# Designing a Minibinder Against a Sigma 54 Modulation Protein

How does a small helical protein grip a surface that mixes positively charged arginines with exposed aromatic rings? Charges need partners and nonpolar groups need cover, all within the space between helices. That is the problem posed by this site on the sigma 54 modulation protein / S30EA ribosomal protein from Bythopirellula. All the complexes here are computer models, and every binding outcome is a prediction drawn from them, not a measurement.

Target sequence: MRLSTRFKGIDRSGNLQSLIERRIYFALSRFSPRVTSVSVVVEDINGDRGGIDKRCQISIKLDRKDELRVDATHADVEGAVSLAANRAGRIVQRKLELWRSAQRQCKHSQKPTEQYDDVIPTD

Starting binder: PEFEFEKLVKEAKKLIEELPVSDKKRKMFYREIEDITNMSDEFKIENIKNALNFAKYLRKKLKEAQ

Modelled complex:
Amino acid sequence: MRLSTRFKGIDRSGNLQSLIERRIYFALSRFSPRVTSVSVVVEDINGDRGGIDKRCQISIKLDRKDELRVDATHADVEGAVSLAANRAGRIVQRKLELWRSAQRQCKHSQKPTEQYDDVIPTD
Amino acid sequence: PEFEFEKLVKEAKKLIEELPVSDKKRKMFYREIEDITNMSDEFKIENIKNALNFAKYLRKKLKEAQ
Repeated sequence: MRLSTRFKGIDRSGNLQSLIERRIYFALSRFSPRVTSVSVVVEDINGDRGGIDKRCQISIKLDRKDELRVDATHADVEGAVSLAANRAGRIVQRKLELWRSAQRQCKHSQKPTEQYDDVIPTD
Repeated sequence: PEFEFEKLVKEAKKLIEELPVSDKKRKMFYREIEDITNMSDEFKIENIKNALNFAKYLRKKLKEAQ
């Protein structure tokens, strides 16, 4: 899984870079190899207001060329990254579940993938 | 909610200790669990579930290699 990061109006730091990498790794690694690349953009969208002014956008490319995107905003960049990473995990899981159902209808299930029985759902 | 988090932490730690993974990977999990414990409450449950689900994924992959 290839990861790229871009910072808009936020200073890149090693601590922030490491945080982003870790959040993406833990949120998405269970879907490897189906996730081919992840692009993360963090942005300060209104620094003079305070409040909820950090944005994280995550774009995910899957091995069938599908592309998924999520956005989150939060008062701080770490919160925005965590929210976006968690949303990315949920949307990828949902997409893969839909593929499994469509594949079953297309051909007889020789080994139906059990749904993710041993995965704790994230609400 | 706090009881659920503590239960999930114990489950994650037990699972990663039982897996035949490298010491580096095991340490990575413990660092992540510690970071999650220090998060604000709104992030704790989903992030600990991410760690647990990843550990379960590794267990499944190791069983498939047998």

The 66-residue binder meets the target with its second and third helices and the loop between them. Every swap is in the binder, and each design is compared with the parent, the best design so far.

## Helix 2 and the aromatic patch

Problem: What does E32R/E46S do to the starting binder?

Solution: The modelled interface deteriorates sharply, and no reliable placement emerges. In the parent, Glu32 forms salt bridges with target Arg22 and Arg23, and Glu46 with target Arg90. Removing both acids and facing arginines with another arginine probably explains the loss, though the swaps cannot be judged separately.

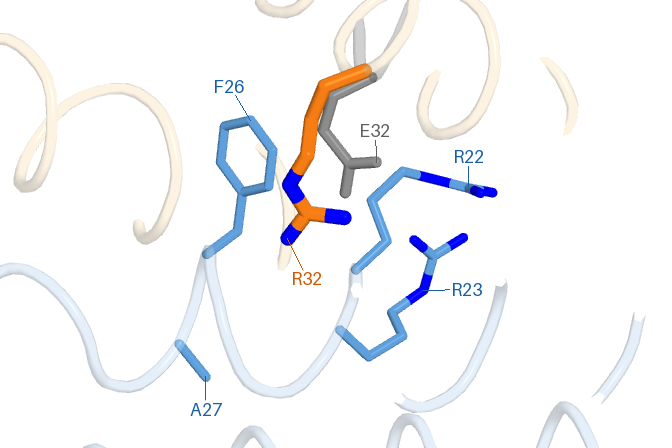
E32R, overlaid on the parent's pose, near target Arg22, Arg23 and Phe26, with the old side chain gray, the new one orange and target residues blue. These views use one predicted model apiece and draw its polar contacts as dashes; the description keeps to bonds found in a majority of the models.

Problem: How does F54A, in helix 3, affect binding?

Solution: It is predicted to improve binding, and this design becomes the parent. Phe54 lies against target Tyr25, Phe26 and Ser29, whereas alanine touches only Phe26. Yet binder Phe29 now reaches target Tyr25, and binder Tyr57 reaches target Ser29 and Pro33. The large ring may have been holding its neighbours away.

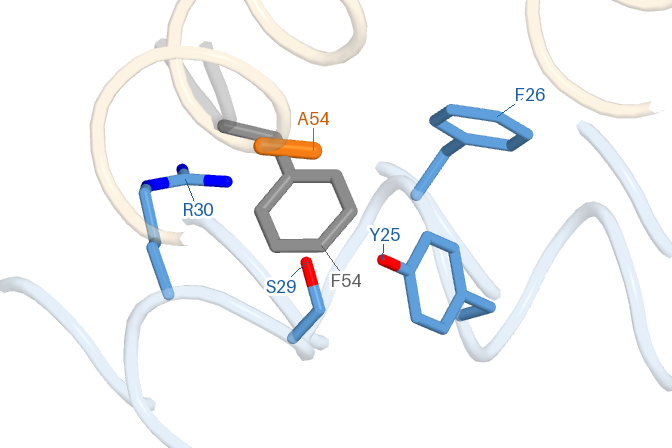
F54A beside target Tyr25, Phe26, Ser29 and Arg30.

Problem: What follows from K25L/M28E in helix 2?

Solution: The pair is expected to reduce affinity. The binder docks differently: Met28 had covered target Arg22, Tyr25 and Phe26, but Glu28 rests against target Arg94, with a backbone hydrogen bond. Residue 25 moves from grazing target Tyr25 to grazing Leu98 and Ser101. A carboxylate is plausibly a poor cover for aromatic rings, though both swaps may contribute.

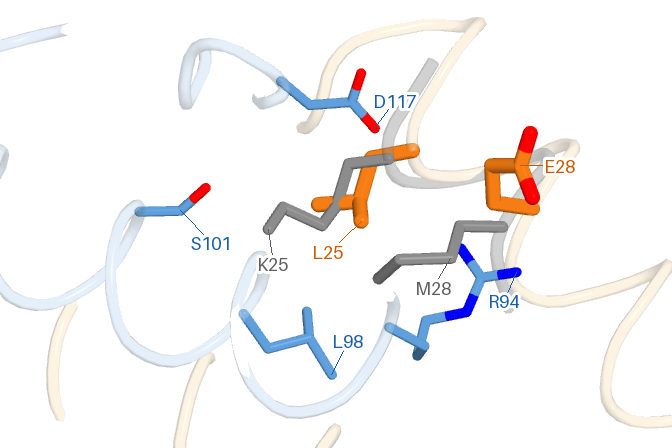
M28E and K25L, with the old binder overlaid on the new pose, near target Arg94, Leu98 and Ser101.

Problem: Binder Arg31 sits close to target Arg22. What does R31Q do?

Solution: This design is predicted to bind more weakly. Despite their like charges, the arginines lie against each other, while glutamine makes no lasting contact. That packing may be worth more than the repulsion costs.

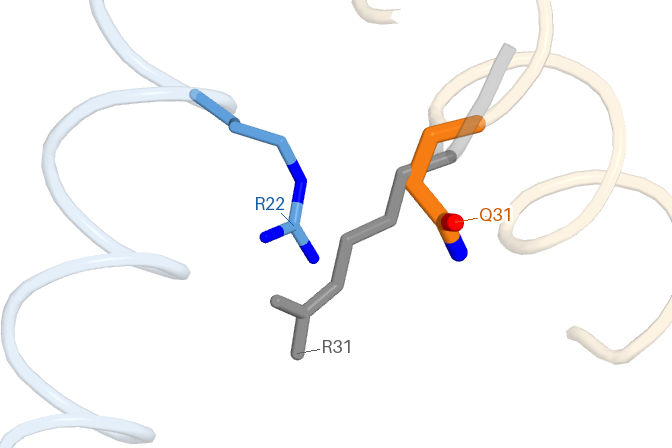
R31Q beside target Arg22.

## Helix 3 and its neighbours

Problem: What is the effect of N47D?

Solution: Predicted binding is essentially unchanged, and the parent stays. Aspartate keeps the asparagine's hydrogen bond to target Asn86 and adds a salt bridge to target Arg23, while binder Lys49 gains a hydrogen bond to the backbone of target Pro121. The cost of stripping water from a charge may offset these gains.

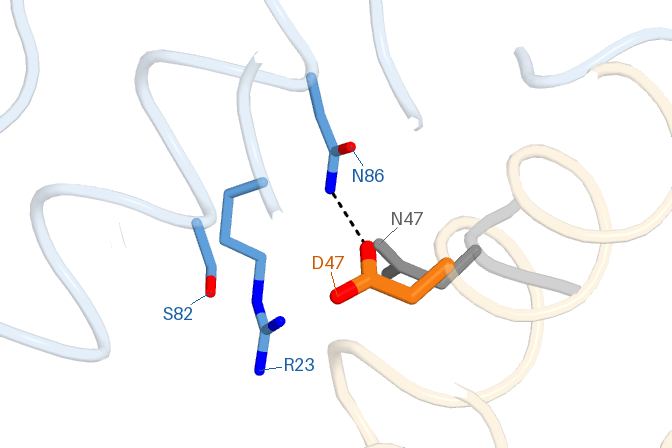
N47D among target Arg23, Ser82 and Asn86.

Problem: How does E46Q/A51R fare?

Solution: It is predicted to impair binding severely, leaving no dependable docking arrangement. Glutamine cannot reproduce the salt bridge from Glu46 to target Arg90, and arginine puts a long, charged chain where Ala51 nestles against target Phe26. Either could be responsible.

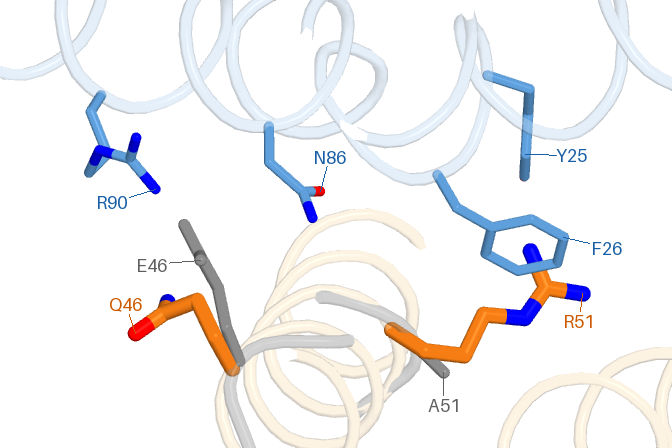
A51R and E46Q, overlaid on the parent's pose, near target Tyr25, Phe26, Asn86 and Arg90.

Problem: What happens with F43I/E46D?

Solution: The modelled interface deteriorates greatly, and the binder's position becomes uncertain. In the parent, Phe43 leans on target Leu83, and Glu46 lies along target Asn86 while pairing with Arg90. Both replacements keep the general chemistry but shorten the reach, which may matter at either position.

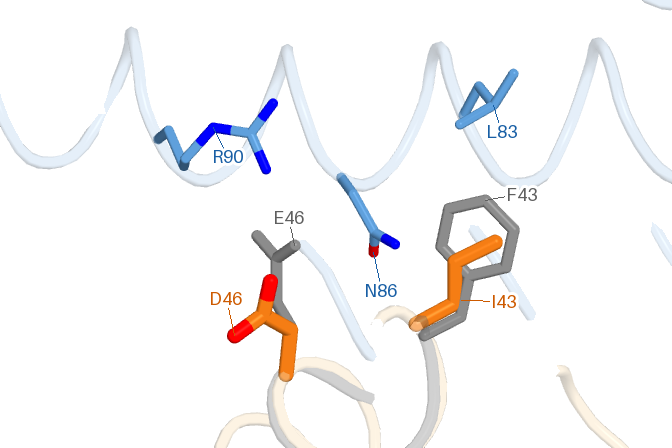
F43I and E46D, overlaid on the parent's pose, near target Leu83, Asn86 and Arg90.

Problem: What does A54Y do?

Solution: A large drop in affinity is expected. Tyrosine keeps the contact with target Phe26 and adds Ser29, but binder Met28 and Phe29 lose target Tyr25, and binder Tyr57 loses target Pro33. As with phenylalanine, a ring here seems to act as a wedge.

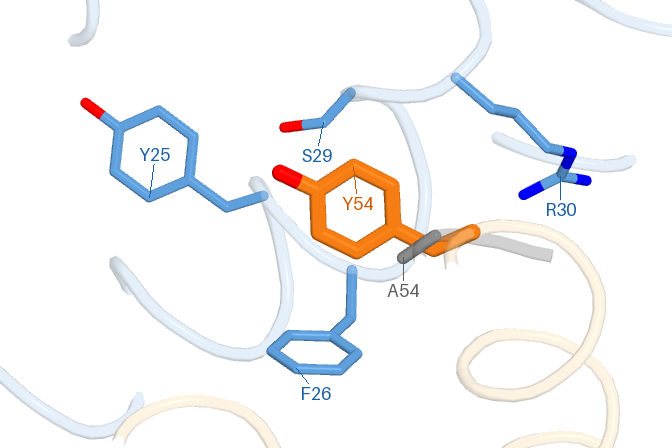
A54Y beside target Tyr25, Phe26, Ser29 and Arg30.

Problem: How does the binder respond to F29L/N47Q?

Solution: The pair is expected to hurt badly, and the model finds no convincing complex. Leucine lacks the flat ring that Phe29 sets against target Tyr25 and Phe26, and glutamine lengthens the side chain that hydrogen-bonds to target Asn86. Their separate costs are unknown.

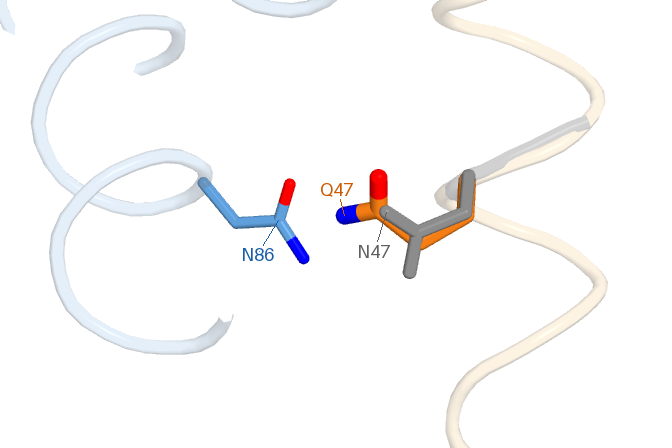
N47Q, overlaid on the parent's pose, beside target Asn86.

Problem: What comes of F43I/K61Q?

Solution: The modelled interface improves, making this the new parent. Isoleucine only brushes target Leu83 and Asn86, where phenylalanine sat firmly on Leu83, and binder Glu46 gains contact with target Thr122. Neither Lys61 nor Gln61 holds onto the target. These contacts do not settle which swap helps, but Ile43 is evidently tolerated, which casts suspicion on E46D in the earlier pairing.

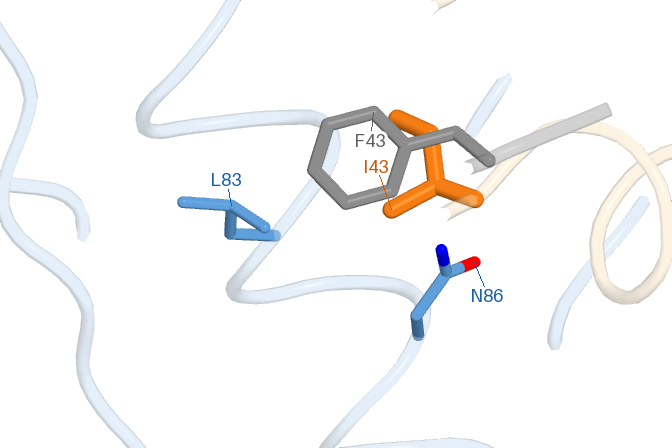
F43I near target Leu83 and Asn86.

## The periphery and the charged contacts

Problem: What does K63E, near the end of helix 3, do?

Solution: It is predicted to impair binding. Neither lysine nor glutamate makes a lasting target contact here, so the contacts offer no explanation. An arginine-rich site does not necessarily reward extra negative charge.

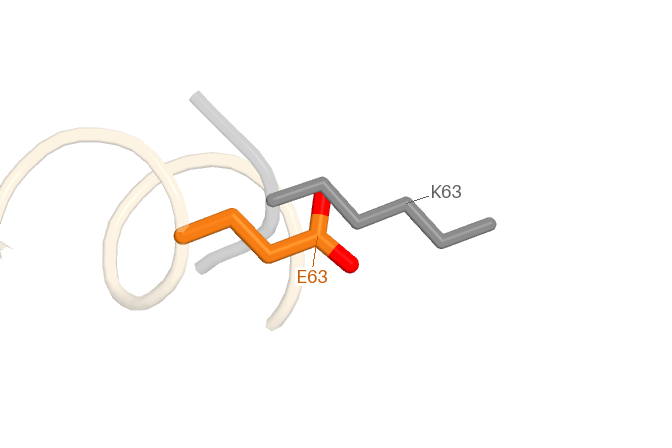
K63E, with no target residue close enough to draw.

Problem: What is the result of R31Q/E46D?

Solution: This design is predicted to bind much more weakly. Gln31 only skims target Arg22. Asp46 still pairs with target Arg90 but no longer lies against Asn86 or Thr122. Binder Lys49 and Leu52 also lose target Ile120, and binder Asn53 loses target Val119. R31Q was already unfavorable alone, and the shorter acid probably adds to the damage.

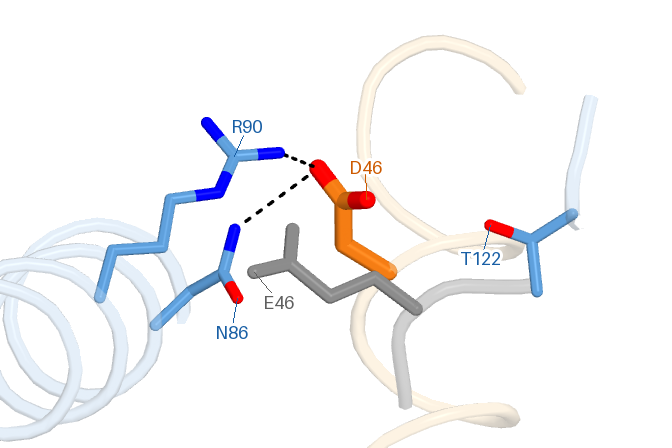
E46D near target Asn86, Arg90 and Thr122.

Problem: How does K25L behave alone?

Solution: The swap is expected to reduce affinity. Lysine and leucine both just graze target Tyr25, so the contacts leave the decline unexplained.

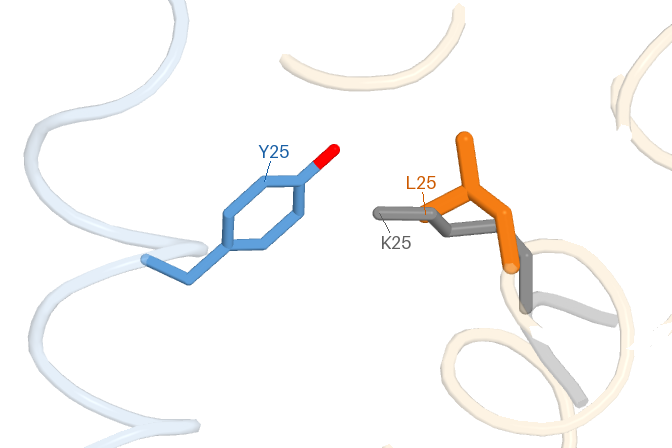
K25L beside target Tyr25.

Problem: What does E46D/K60R do?

Solution: The modelled interface deteriorates. Residue 60 has no persistent target contact in either form. Asp46 again keeps the salt bridge to target Arg90 while giving up Asn86 and Thr122, and binder Asn50 loses its hydrogen bond to target Asn86. Although E46D is never tested alone, the pattern suggests that glutamate's length matters along with its charge.

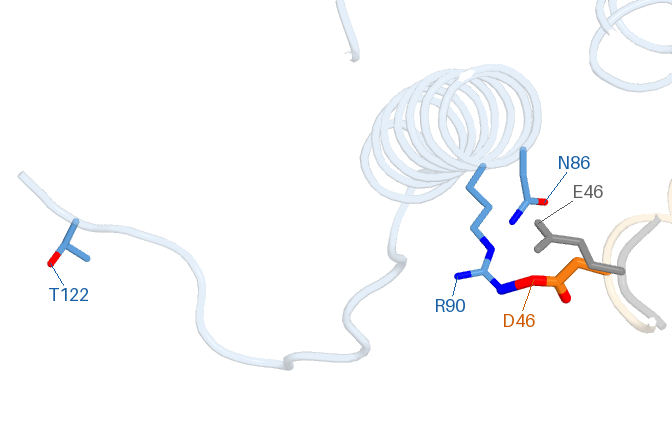
E46D with target Asn86, Arg90 and Thr122.

Problem: What follows from F29R/E32K?

Solution: Binding is predicted to suffer greatly, with no trustworthy placement of the binder. Arginine replaces the ring covering target Tyr25 and Phe26, while lysine replaces the acid bridging target Arg22 and Arg23. Lost packing and charge repulsion are both likely contributors.

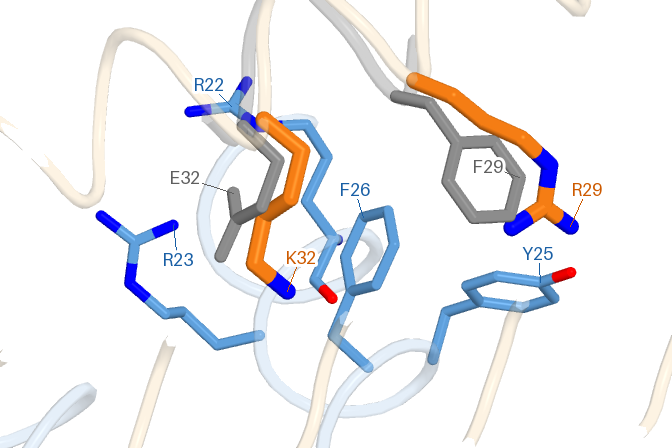
E32K and F29R, overlaid on the parent's pose, near target Arg22, Arg23, Tyr25 and Phe26.

## Around the loop and outer surface

Problem: How does K25L/N47S fare?

Solution: The pair is expected to enhance affinity, and this design becomes the parent. Leu25 still only grazes target Tyr25, but Ser47 hydrogen-bonds to target Asn86, which Asn47 hardly reaches in the preceding parent. Binder Glu32 and Met39 close onto target Arg23, and binder Ile43 onto target Leu83, while contacts with target Ile120 and Thr122 lapse. Since K25L alone was unfavorable in the same background, serine is the likely source of the gain, perhaps by allowing a closer fit.

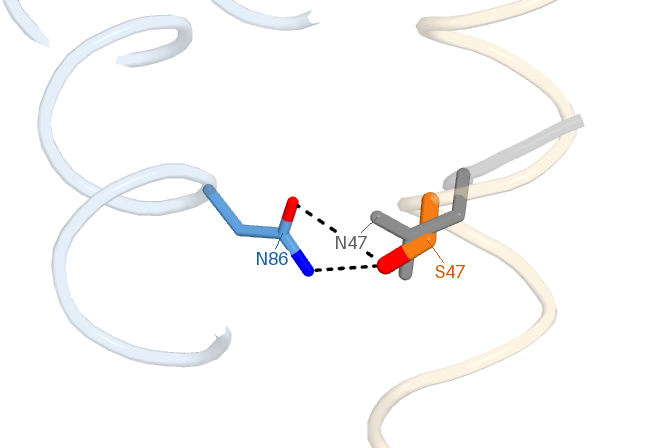
N47S beside target Asn86.

Problem: What does M39K, in the loop, do?

Solution: It is expected to hurt substantially. Methionine lies along target Arg23, whereas lysine brings a like charge close to it and hydrogen-bonds to target Ser82. The binder shifts, with helix 3 gaining contacts at target His74 and Gly79 while helix 2 loses packing against target Arg22, Arg23 and Tyr25. Repulsion probably drives this poor exchange.

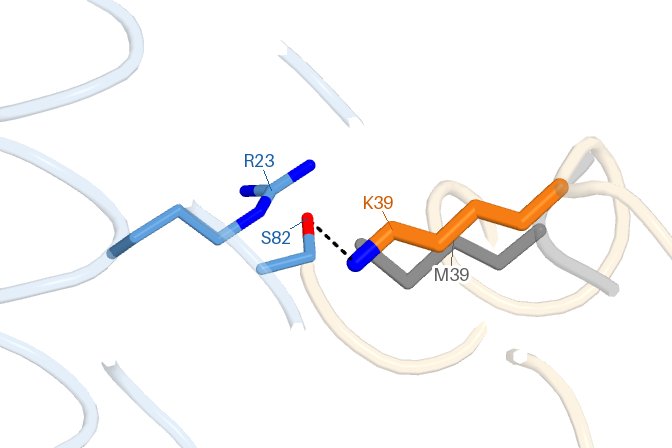
M39K near target Arg23 and Ser82.

Problem: What is the effect of K7R in helix 1?

Solution: Predicted affinity stays about the same, so the parent is kept. The swap preserves charge at a position with no sustained target contact before or after.

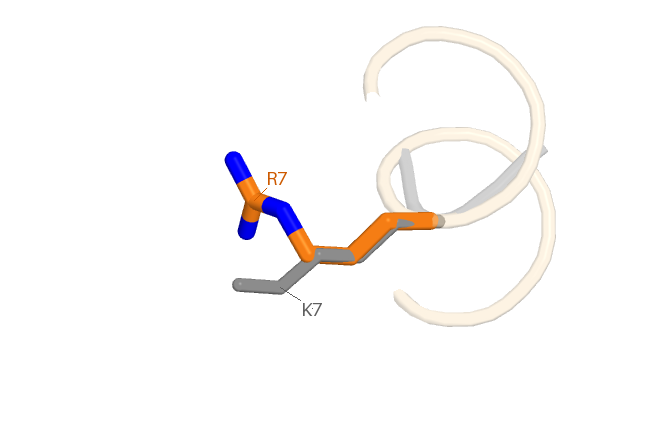
K7R, with no target residue near enough to draw.

## What this target wants

The best design overall carries K25L/F43I/N47S/F54A/K61Q. It is predicted to bind far more tightly than the starting binder, and its interface is modelled with confidence.

Final binder: PEFEFEKLVKEAKKLIEELPVSDKLRKMFYREIEDITNMSDEIKIESIKNALNAAKYLRKQLKEAQ

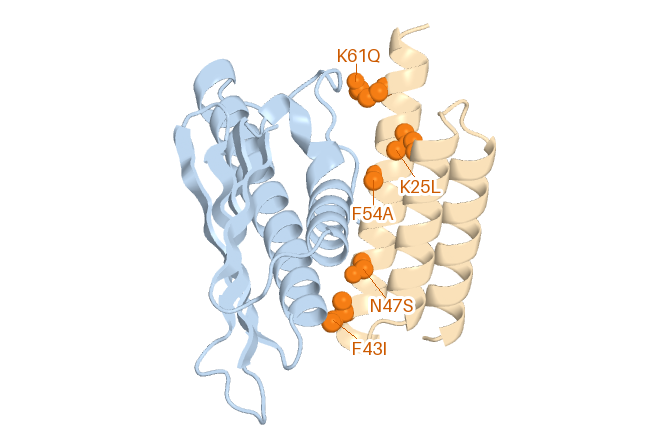
The final complex, with the target pale blue, the binder pale orange and side chains that differ from the start as orange spheres.

At the patch formed by target Tyr25 and Phe26, the predictions favor nonpolar cover from binder Met28 and Phe29, with small alanines at 51 and 54. The evidence is clearest at 54, where both aromatic rings do worse than alanine, apparently by keeping binder Phe29 and Tyr57 from settling. The preferences at 28, 29 and 51 rest on paired swaps and are less certain.

At the target's arginines, the models favor well-placed acids: binder Glu32 and Asp35 for target Arg22 and Arg23, and a full-length Glu46 for target Arg90. Packing against these arginines also appears to count, through binder Met39 and even Arg31. Along helix 3, Ser47 and Asn50 supply hydrogen bonds to target Asn86, and Ile43 gives nonpolar contact with target Leu83.

The predictions argue against bulk at binder position 54, positive charge at 32 or 39, and shortening or neutralizing Glu46. They also caution against judging a swap by its own contacts, since a side chain that touches less can let the rest of the binder fit better.